Researcher: The target is a response regulator from Balneolaceae: MNVLIIEDDKVLALLLSKMVERLDYHVLGTYAKGSDAIDKAQELTPDLVLMDIMLEDDIDGIEATIEFQKNNKTSKVIYITGNSDSYNRERANSTEYVDYLVKPISLDDLKKSIQKIN

The starting antibody Fv, numbered sequentially along each chain, is: VH: EVQLVQSGAEVKKPGESLKISCKGSGYPFMFYFMGWVRQMPGKGLEWMGDINVIEDETTYSEKFKVQVTISADKSISTAYLQWSSLKASDTAMYYCARLKQISPYPHQQVMKYWGQGTLVTVSS VL: DIVMTQTPLSLSVTPGQPASISCRSSQSLVNSDGNILLHWYLQKPGQSPQLLIYKASKRFSGVPDRFSGSGSGTDFTLKISRVEAEDVGVYYCSQSFQYPTTFGQGTKVEIK

The predicted pose of the binder on its target:
């Protein structure tokens, strides 16, 4: 399983990379911008995108998902977000995603979430 | 190609009602707050309020909360600013602005895209 | 309400020279996540405002790199490294740390 990580907190991005590797999956890269998420989802064709909602540029993770899902029908998305609020949950519900995880997350949380990919 | 197109200029008399519009296109309209900003002739910018379109929830500046009504119709991607009784002091340029959440807190927004403005002139 | 104070209120600049605008808030604009909720807008003559800088230092898409923002806490600066004719207008700082959103008074920038 090839995994793309979209997270603007460098410490958390590294932690997520280590969790993915601990589960014996491959990290294709880590990026901090929504614009990079769009470009890299097309370029790298990941099996899974770990997507933060609040990102470094003026494109958030939900906007990036809407955009890349226009042309990419195979990459799965798990949102990983700092807050649980109805506004962002409703925005996310317009996209196709496997799970919506609220930070902080454990290795077990990520494993269980990935197991929902059938 | 995000566009916010506002209704045309209005010339009104004190006591008349008015509803001006802001139509959003090129983006999923209901995913974003829409804000309203007043600019009196020769003056600076004043935030009037905004609407969370998904939740149909408005937040007003104390200055404006009893003077105007902010609403939206997501079926036609349009936000509204409305007065039940205009005053001469309401003469101003009114802008709509599409907001963008820029922190984990939904109220912490930036005015990313702006409409062209609607000039409202109220004179006796 | 958070008061935003800009200085100067008017600035006359020789073309090609730098310009600097200060903005002071009545309280810190840094949230618990370290985000700085201070933004800069430009209103060119006869036009709507446009976003230049958000979160104190981040340039909005399409904004030239001669514009830069800095500061944290309560003191913020917008710099134009080389003023061009198209940069004429009124510059506003604004906070979105908390409701109500508030603006500075504006700084009118003119070419001399």
């Amino acid at each position: 399983m090839n995994v793309l990580i979209i997270e603007d907190d460098k410490v958390l991005a590294l932690l997520l990379s280590k969790m993915v590797e601990r589960l014996d999956y491959h990290v294709l890269g880590t990026y901090a911008k929504g614009s990079d998420a769009i470009d890299k989802a097309q370029e790298l064709t990941p099996d899974l995108v770990l997507m933060d909602i609040m990102l470094e540029d003026d494109i958030d993770g939900i906007e990036a998902t809407i955009e890349f899902q226009k042309n990419n029908k195979t990459s799965k998305v798990i949102y990983i977000t700092g807050n649980s609020d109805s506004y962002n949950r409703e925005r996310a519900n317009s996209t196709e995603y496997v799970d919506y995880l609220v930070k902080p997350i454990s290795l077990d949380d990520l494993k269980k979430s990935i197991q929902k990919i059938n | 190609e995000v566009q916010l197109v506002q209704s045309g200029a209005e010339v009104k008399k004190p006591g008349e009602s008015l509803k001006i519009s802001c139509k959003g296109s090129g983006y999923p309209f209901m995913f974003y707050f829409m804000g309203w900003v007043r600019q009196m002739p020769g003056k600076g910018l004043e935030w009037m309020g905004d609407i969370n379109v998904i939740e149909d929830e408005t937040t007003y500046s104390e200055k404006f909360k009893v003077q105007v009504t902010i609403s939206a119709d997501k079926s036609i991607s349009t936000a509204y600013l409305q007065w039940s009784s205009l005053k001469a002091s309401d003469t101003a340029m009114y802008y709509c602005a599409r907001l963008k959440q820029i922190s984990p807190y939904p109220h912490q927004q930036v005015m990313k895209y702006w409409g062209q403005g609607t000039l409202v002139t109220v004179s006796s | 309400d958070i008061v935003m104070t800009q200085t100067p209120l008017s600035l006359s600049v020789t073309p090609g020279q730098p310009a600097s605008i200060s903005c002071r808030s009545s309280q810190s604009l840094v949230n618990s996540d370290g985000n700085i909720l201070l933004h800069w807008y430009l209103q060119k003559p006869g036009q709507s405002p446009q976003l230049l800088i958000y979160k104190a230092s981040k340039r909005f898409s399409g904004v030239p790199d001669r514009f830069s923002g800095s500061g944290s806490g309560t003191d913020f600066t917008l710099k134009i490294s080389r003023v061009e004719a198209e940069d004429v207008g009124v510059y506003y700082c604004s906070q979105s740390f908390q409701y109500p959103t508030t603006f500075g008074q504006g700084t009118k920038v003119e070419i001399k």

Modeller: The complexes are computed models, so both structures and binding outcomes are predictions rather than measurements.

Researcher: Tell me what heavy-chain Arg98→Phe and Lys100→Arg, with light-chain Ser61→Tyr, do to affinity.

Modeller: They lower predicted affinity. In the start, heavy-chain Lys100 in CDR-H3 forms salt bridges with target Asp60 and Glu63, while the other two residues only graze the target. The mutant has no reliable modelled complex, so the cause is unclear. The start remains the parent.

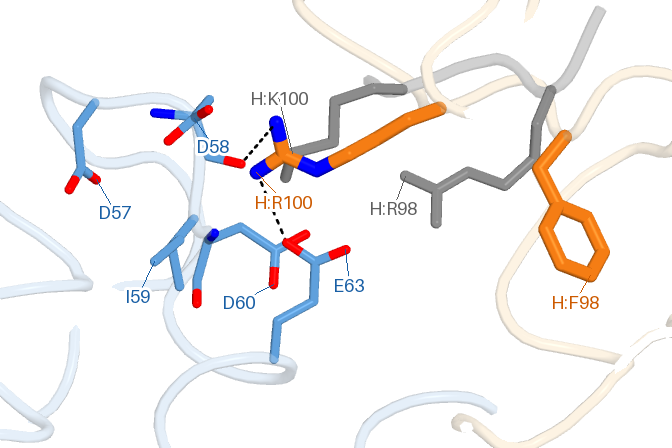
Heavy-chain Lys100→Arg and Arg98→Phe near target Asp58, Asp60 and Glu63, with old side chains gray, new ones orange and target residues blue. Dashes in these pictures mark polar contacts in a single prediction; the text goes by what most predictions agree on, which may be fewer bonds.

Researcher: I'm considering heavy-chain Tyr32→His and Ser103→Trp with light-chain Lys58→Arg. Does that bind better or worse than the parent?

Modeller: Worse; predicted binding drops. Heavy-chain Tyr32 in CDR-H1 lies against target Glu63 and hydrogen-bonds to it; the other two positions are peripheral. Histidine may not reach as far, or tryptophan may crowd the surface, but the design cannot be placed with confidence.

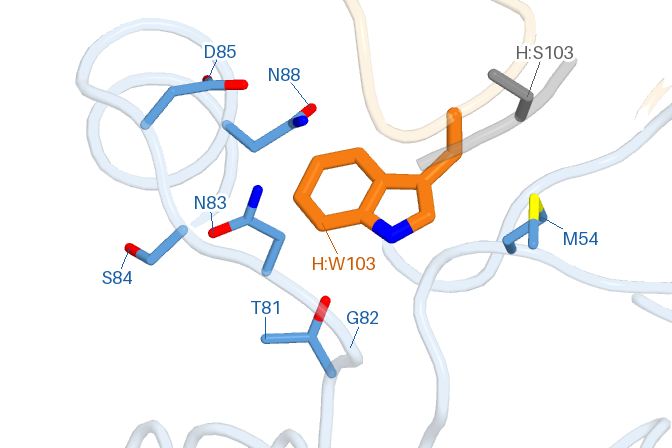
Heavy-chain Ser103→Trp near target Met54, Gly82 and Asn83.

Researcher: Do heavy-chain Gln101→Leu and Ser103→Arg, with light-chain Lys58→Arg, make a weaker binder?

Modeller: Yes, weaker in the prediction. Heavy-chain Gln101 rests on target Met54 and hydrogen-bonds to target Asn88. Leucine's side chain cannot make that bond, though with three mutations and an uncertain complex, that is only a possible cause.

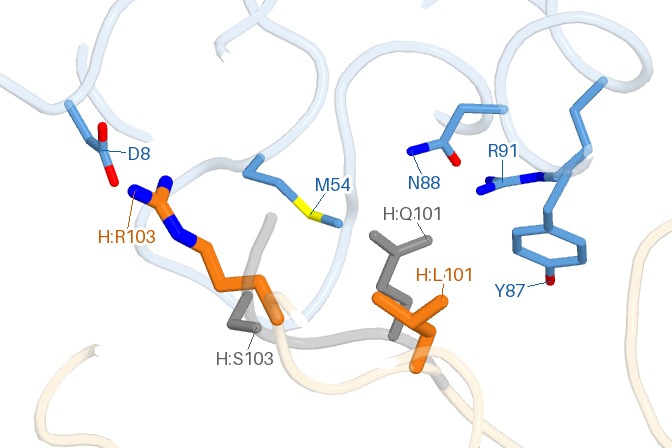
Heavy-chain Gln101→Leu and Ser103→Arg near target Met54 and Asn88.

Researcher: Are heavy-chain Gln101→Tyr and Pro106→Ala, with light-chain Phe60→Leu, expected to increase affinity?

Modeller: No; a decrease is expected. This replaces both the amide that bonds to target Asn88 and the proline ring lying against target Asp85, whereas light-chain Phe60 hardly meets the target. Either heavy-chain change could matter, but no dependable structure shows the new contacts.

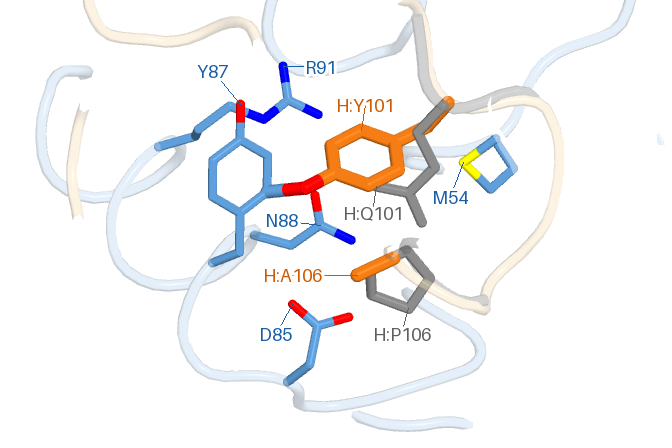
Heavy-chain Gln101→Tyr and Pro106→Ala near target Asp85, Tyr87 and Asn88.

Researcher: Tell me what heavy-chain Phe31→Leu does to affinity.

Modeller: It greatly raises predicted affinity. This CDR-H1 residue keeps its backbone hydrogen bond to target Tyr87 and its contacts with target Arg91 and Ser94. It leaves target Ile66 but adds a backbone bond to Arg91, and heavy-chain Lys100 gains a bond to the backbone of target Asp58. The smaller hydrophobic side chain probably lets the loop settle better against the helices. This becomes the parent.

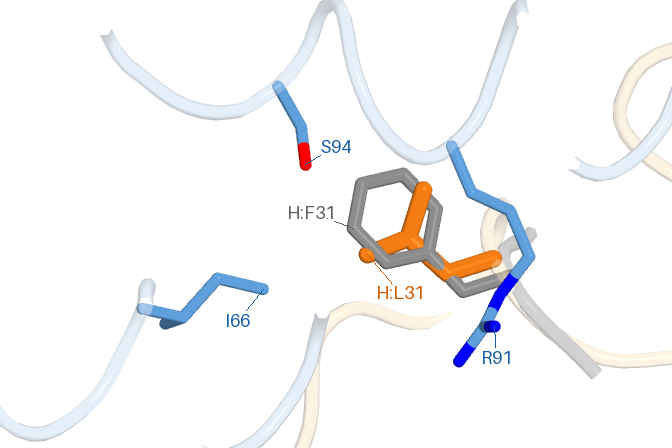
Heavy-chain Phe31→Leu near target Ile66, Arg91 and Ser94.

Researcher: I'm deciding whether to order heavy-chain Tyr32→Arg, Ile54→Phe and Pro106→Ile together. Better or worse than the parent?

Modeller: Far worse, by prediction. Arg32 forms a salt bridge with target Glu63, Phe54 keeps the isoleucine's partners, and Ile106 reaches target Tyr87. However, heavy-chain Glu55 loses its hydrogen bond to target Ser86, and heavy-chain Lys100 shifts its bond from the backbone of target Asp58 to Asp57. The new contacts may come at the cost of overall fit, but no single mutation can be blamed.

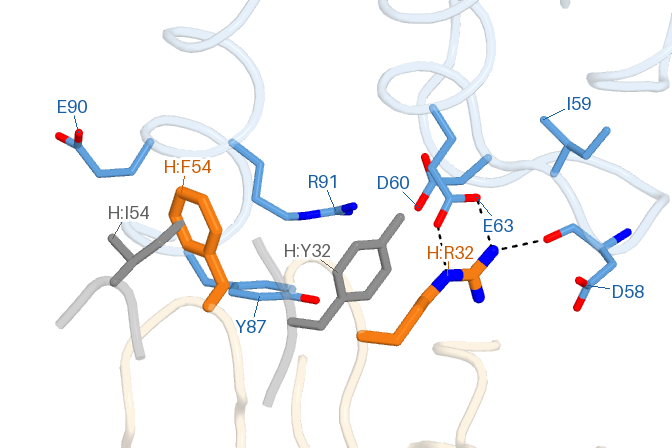
Heavy-chain Tyr32→Arg and Ile54→Phe near target Glu63, Tyr87 and Glu90.

Researcher: Do heavy-chain Tyr32→Arg, Pro104→Leu and Tyr105→Asn weaken binding?

Modeller: No, it is predicted to strengthen. Where tyrosine hydrogen-bonds to target Glu63, Arg32 forms salt bridges with target Asp60 and Glu63 and bonds to the backbone of Asp58. A positive charge plausibly suits this acidic patch, despite target Arg91 nearby. Leu104 trades a backbone bond to target Asn83 for packing against Gly82, and position 105 has no lasting contact either way. The credit cannot be divided, and all three enter the parent.

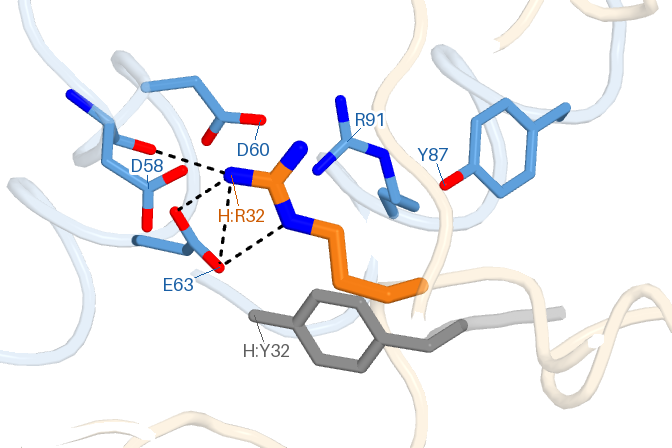
Heavy-chain Tyr32→Arg near target Asp58, Asp60, Glu63 and Arg91.

Researcher: Is heavy-chain Ile54→Phe alone expected to increase affinity?

Modeller: No; a decrease is expected. At this CDR-H2 position, both side chains lie against target Tyr87, Glu90 and Arg91. With the ring, though, heavy-chain Glu55 loses its bond to target Ser86 and heavy-chain Leu31 leaves target Ile62, suggesting that the extra bulk displaces other contacts.

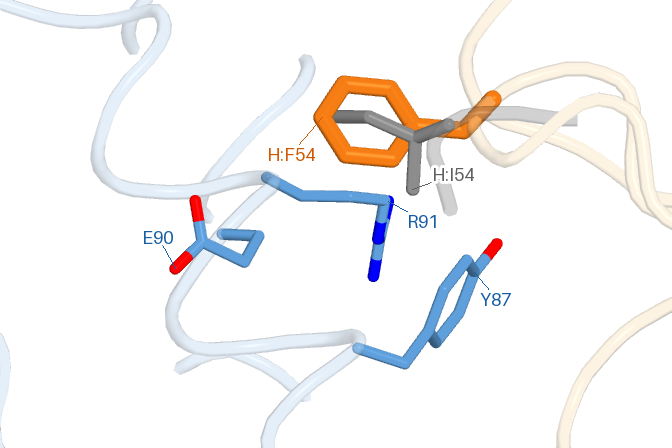
Heavy-chain Ile54→Phe near target Tyr87, Glu90 and Arg91.

Researcher: What does heavy-chain Leu104→Gly do to affinity?

Modeller: It lowers computed affinity. Leucine covers Gly82 in a target loop, while glycine only brushes target Asn83. Removing the side chain probably costs packing and may loosen CDR-H3.

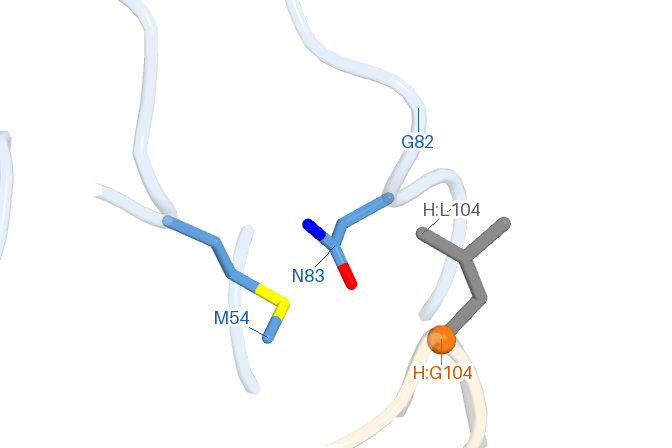
Heavy-chain Leu104→Gly near target Gly82 and Asn83.

Researcher: Does heavy-chain Ile54→Tyr bind better or worse than the parent?

Modeller: Much worse; predicted binding drops sharply. Tyrosine gains a hydrogen bond to the backbone of target Glu90 but gives up packing against Tyr87, and heavy-chain Glu55 again loses its bond to target Ser86. One new bond apparently cannot make up for a poorer shape.

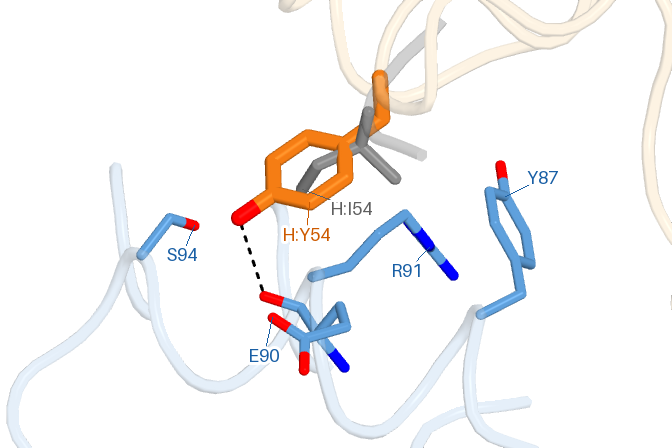
Heavy-chain Ile54→Tyr near target Tyr87, Glu90 and Arg91.

Researcher: Does heavy-chain Ile54→Trp make a weaker binder?

Modeller: Yes, far weaker in the model. No trustworthy placement emerges, so the new contacts are unknown. Tryptophan is presumably too large for the space isoleucine fills beside target Tyr87, Glu90 and Arg91.

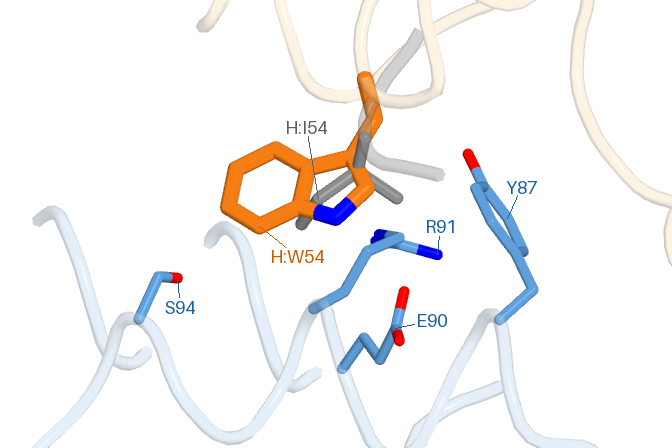
Heavy-chain Ile54→Trp near target Tyr87, Glu90 and Arg91.

Researcher: Is heavy-chain Lys112→Asp expected to increase affinity?

Modeller: Yes, an increase is expected. The contacts don't explain it well: this CDR-H3 residue exchanges a salt bridge with target Asp58 for a like charge beside it. Elsewhere, heavy-chain Pro28 gains contact with target Ile66, while heavy-chain Arg32 loses both its bridge to target Asp60 and its closeness to the positive Arg91. Asp112 joins the parent.

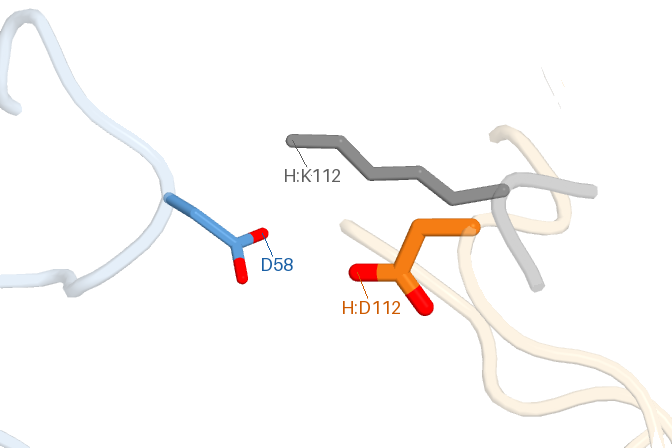
Heavy-chain Lys112→Asp near target Asp58.

Researcher: Tell me what heavy-chain Gln101→Asn does to affinity.

Modeller: It lowers predicted affinity. Glutamine here hydrogen-bonds to target Asn83 and Asn88, while asparagine, one carbon shorter, holds only Asn88. Heavy-chain Arg98 also loses a salt bridge with target Asp58. Since the amide is retained, reach seems to matter.

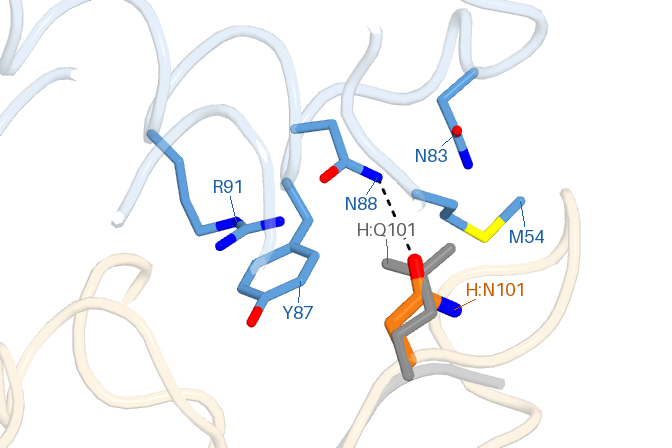
Heavy-chain Gln101→Asn near target Asn83 and Asn88.

Researcher: I'm weighing heavy-chain Asp112→Arg. Better or worse than the parent?

Modeller: Worse; modelled binding drops. Arginine restores the salt bridge with target Asp58, and heavy-chain Arg32 again bridges to target Asp60 and sits near Arg91. Both positive residues at 112 thus trail aspartate, perhaps through their effect on Arg32.

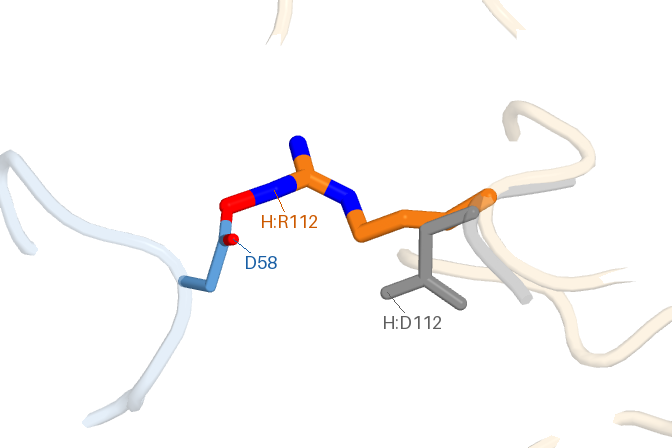
Heavy-chain Asp112→Arg near target Asp58.

Researcher: Does heavy-chain Leu104→Ser weaken the binder?

Modeller: Yes, that is the prediction. Serine only skims target Gly82, Asn83 and Asp85, without leucine's packing against Gly82. Together with glycine, this suggests that the site prefers a larger nonpolar side chain.

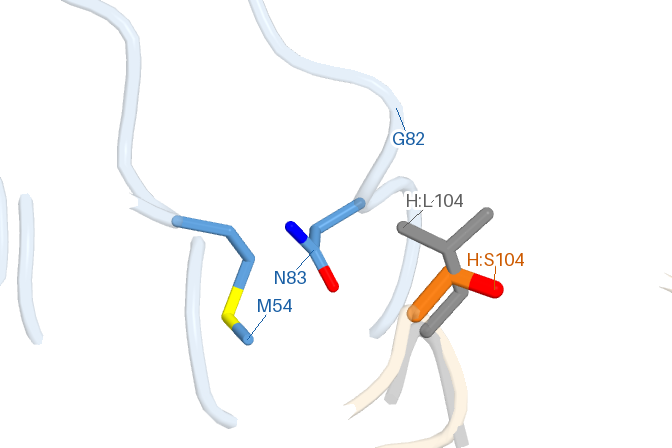
Heavy-chain Leu104→Ser near target Gly82 and Asn83.

Researcher: Is heavy-chain Pro106→Gly expected to increase affinity?

Modeller: No; a large decrease is expected. Proline sits against target Asp85 and Tyr87, whereas glycine offers just a backbone bond to Asp85. Heavy-chain Asn52 and Ile54 also lose Tyr87, and heavy-chain Glu55 loses its bond to target Ser86. The rigid ring may help hold this whole region in place.

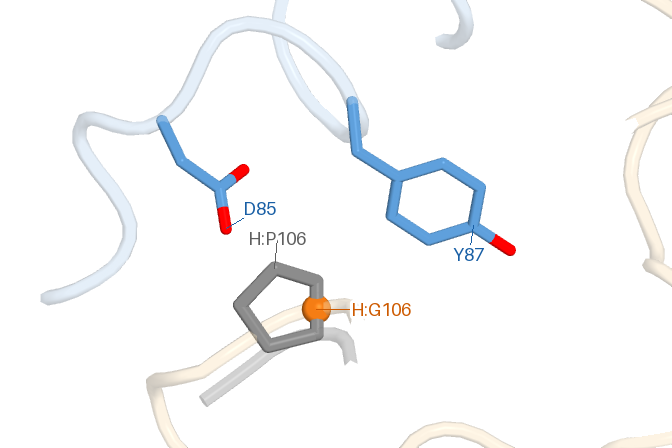
Heavy-chain Pro106→Gly near target Asp85 and Tyr87.

Researcher: What do heavy-chain Ile54→Gln, Ser103→Leu and Pro106→His do to affinity?

Modeller: They greatly lower predicted affinity. Gln54 bonds to the backbone of target Glu90 but lacks isoleucine's packing, His106 scarcely reaches target Asp85, and position 103 stays marginal. Several contacts with target Tyr87 disappear, which probably contributes, though the mutations are not separated.

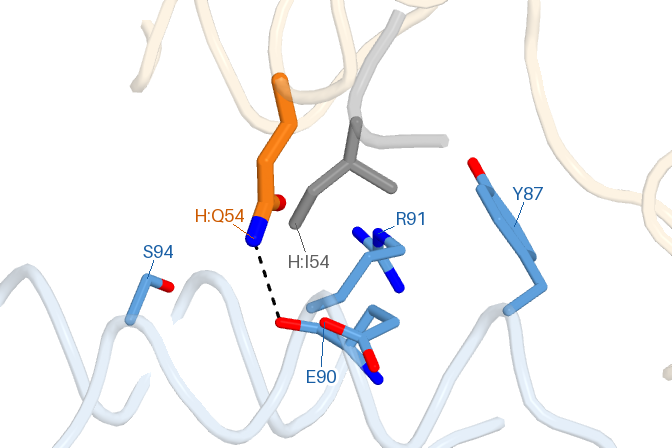
Heavy-chain Ile54→Gln near target Tyr87, Glu90 and Arg91.

Researcher: Which design ranks best overall?

Modeller: The one with heavy-chain Phe31→Leu, Tyr32→Arg, Pro104→Leu, Tyr105→Asn and Lys112→Asp. It has a confidently modelled interface and is predicted to bind far better than the start: VH: EVQLVQSGAEVKKPGESLKISCKGSGYPFMLRFMGWVRQMPGKGLEWMGDINVIEDETTYSEKFKVQVTISADKSISTAYLQWSSLKASDTAMYYCARLKQISLNPHQQVMDYWGQGTLVTVSS VL: DIVMTQTPLSLSVTPGQPASISCRSSQSLVNSDGNILLHWYLQKPGQSPQLLIYKASKRFSGVPDRFSGSGSGTDFTLKISRVEAEDVGVYYCSQSFQYPTTFGQGTKVEIK

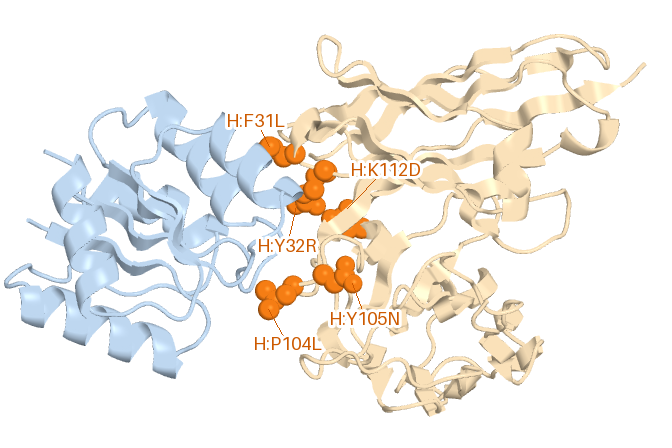
The final complex, target pale blue and binder pale orange, with side chains that differ from the start as orange spheres.

Researcher: What does this target want from a binder?

Modeller: The predictions favor a heavy-chain interface that pairs snug packing with charge. Around target Tyr87, that means heavy-chain Phe33, Asn52, a compact hydrophobic Ile54 and a rigid Pro106, with Glu55 bonding to target Ser86. They also favor leucine over phenylalanine at heavy-chain 31, glutamine's long amide at 101, and leucine over small residues at 104.

Heavy-chain Arg32, Arg98 and Lys100 meet the target's acidic Asp58 and Glu63, although no design isolates their contributions. More positive charge is not always favored, since aspartate beats lysine and arginine at heavy-chain 112. On the same chain, the predictions argue against aromatic rings at 54, a shorter amide at 101 and replacing proline at 106, even when a substitution adds a hydrogen bond.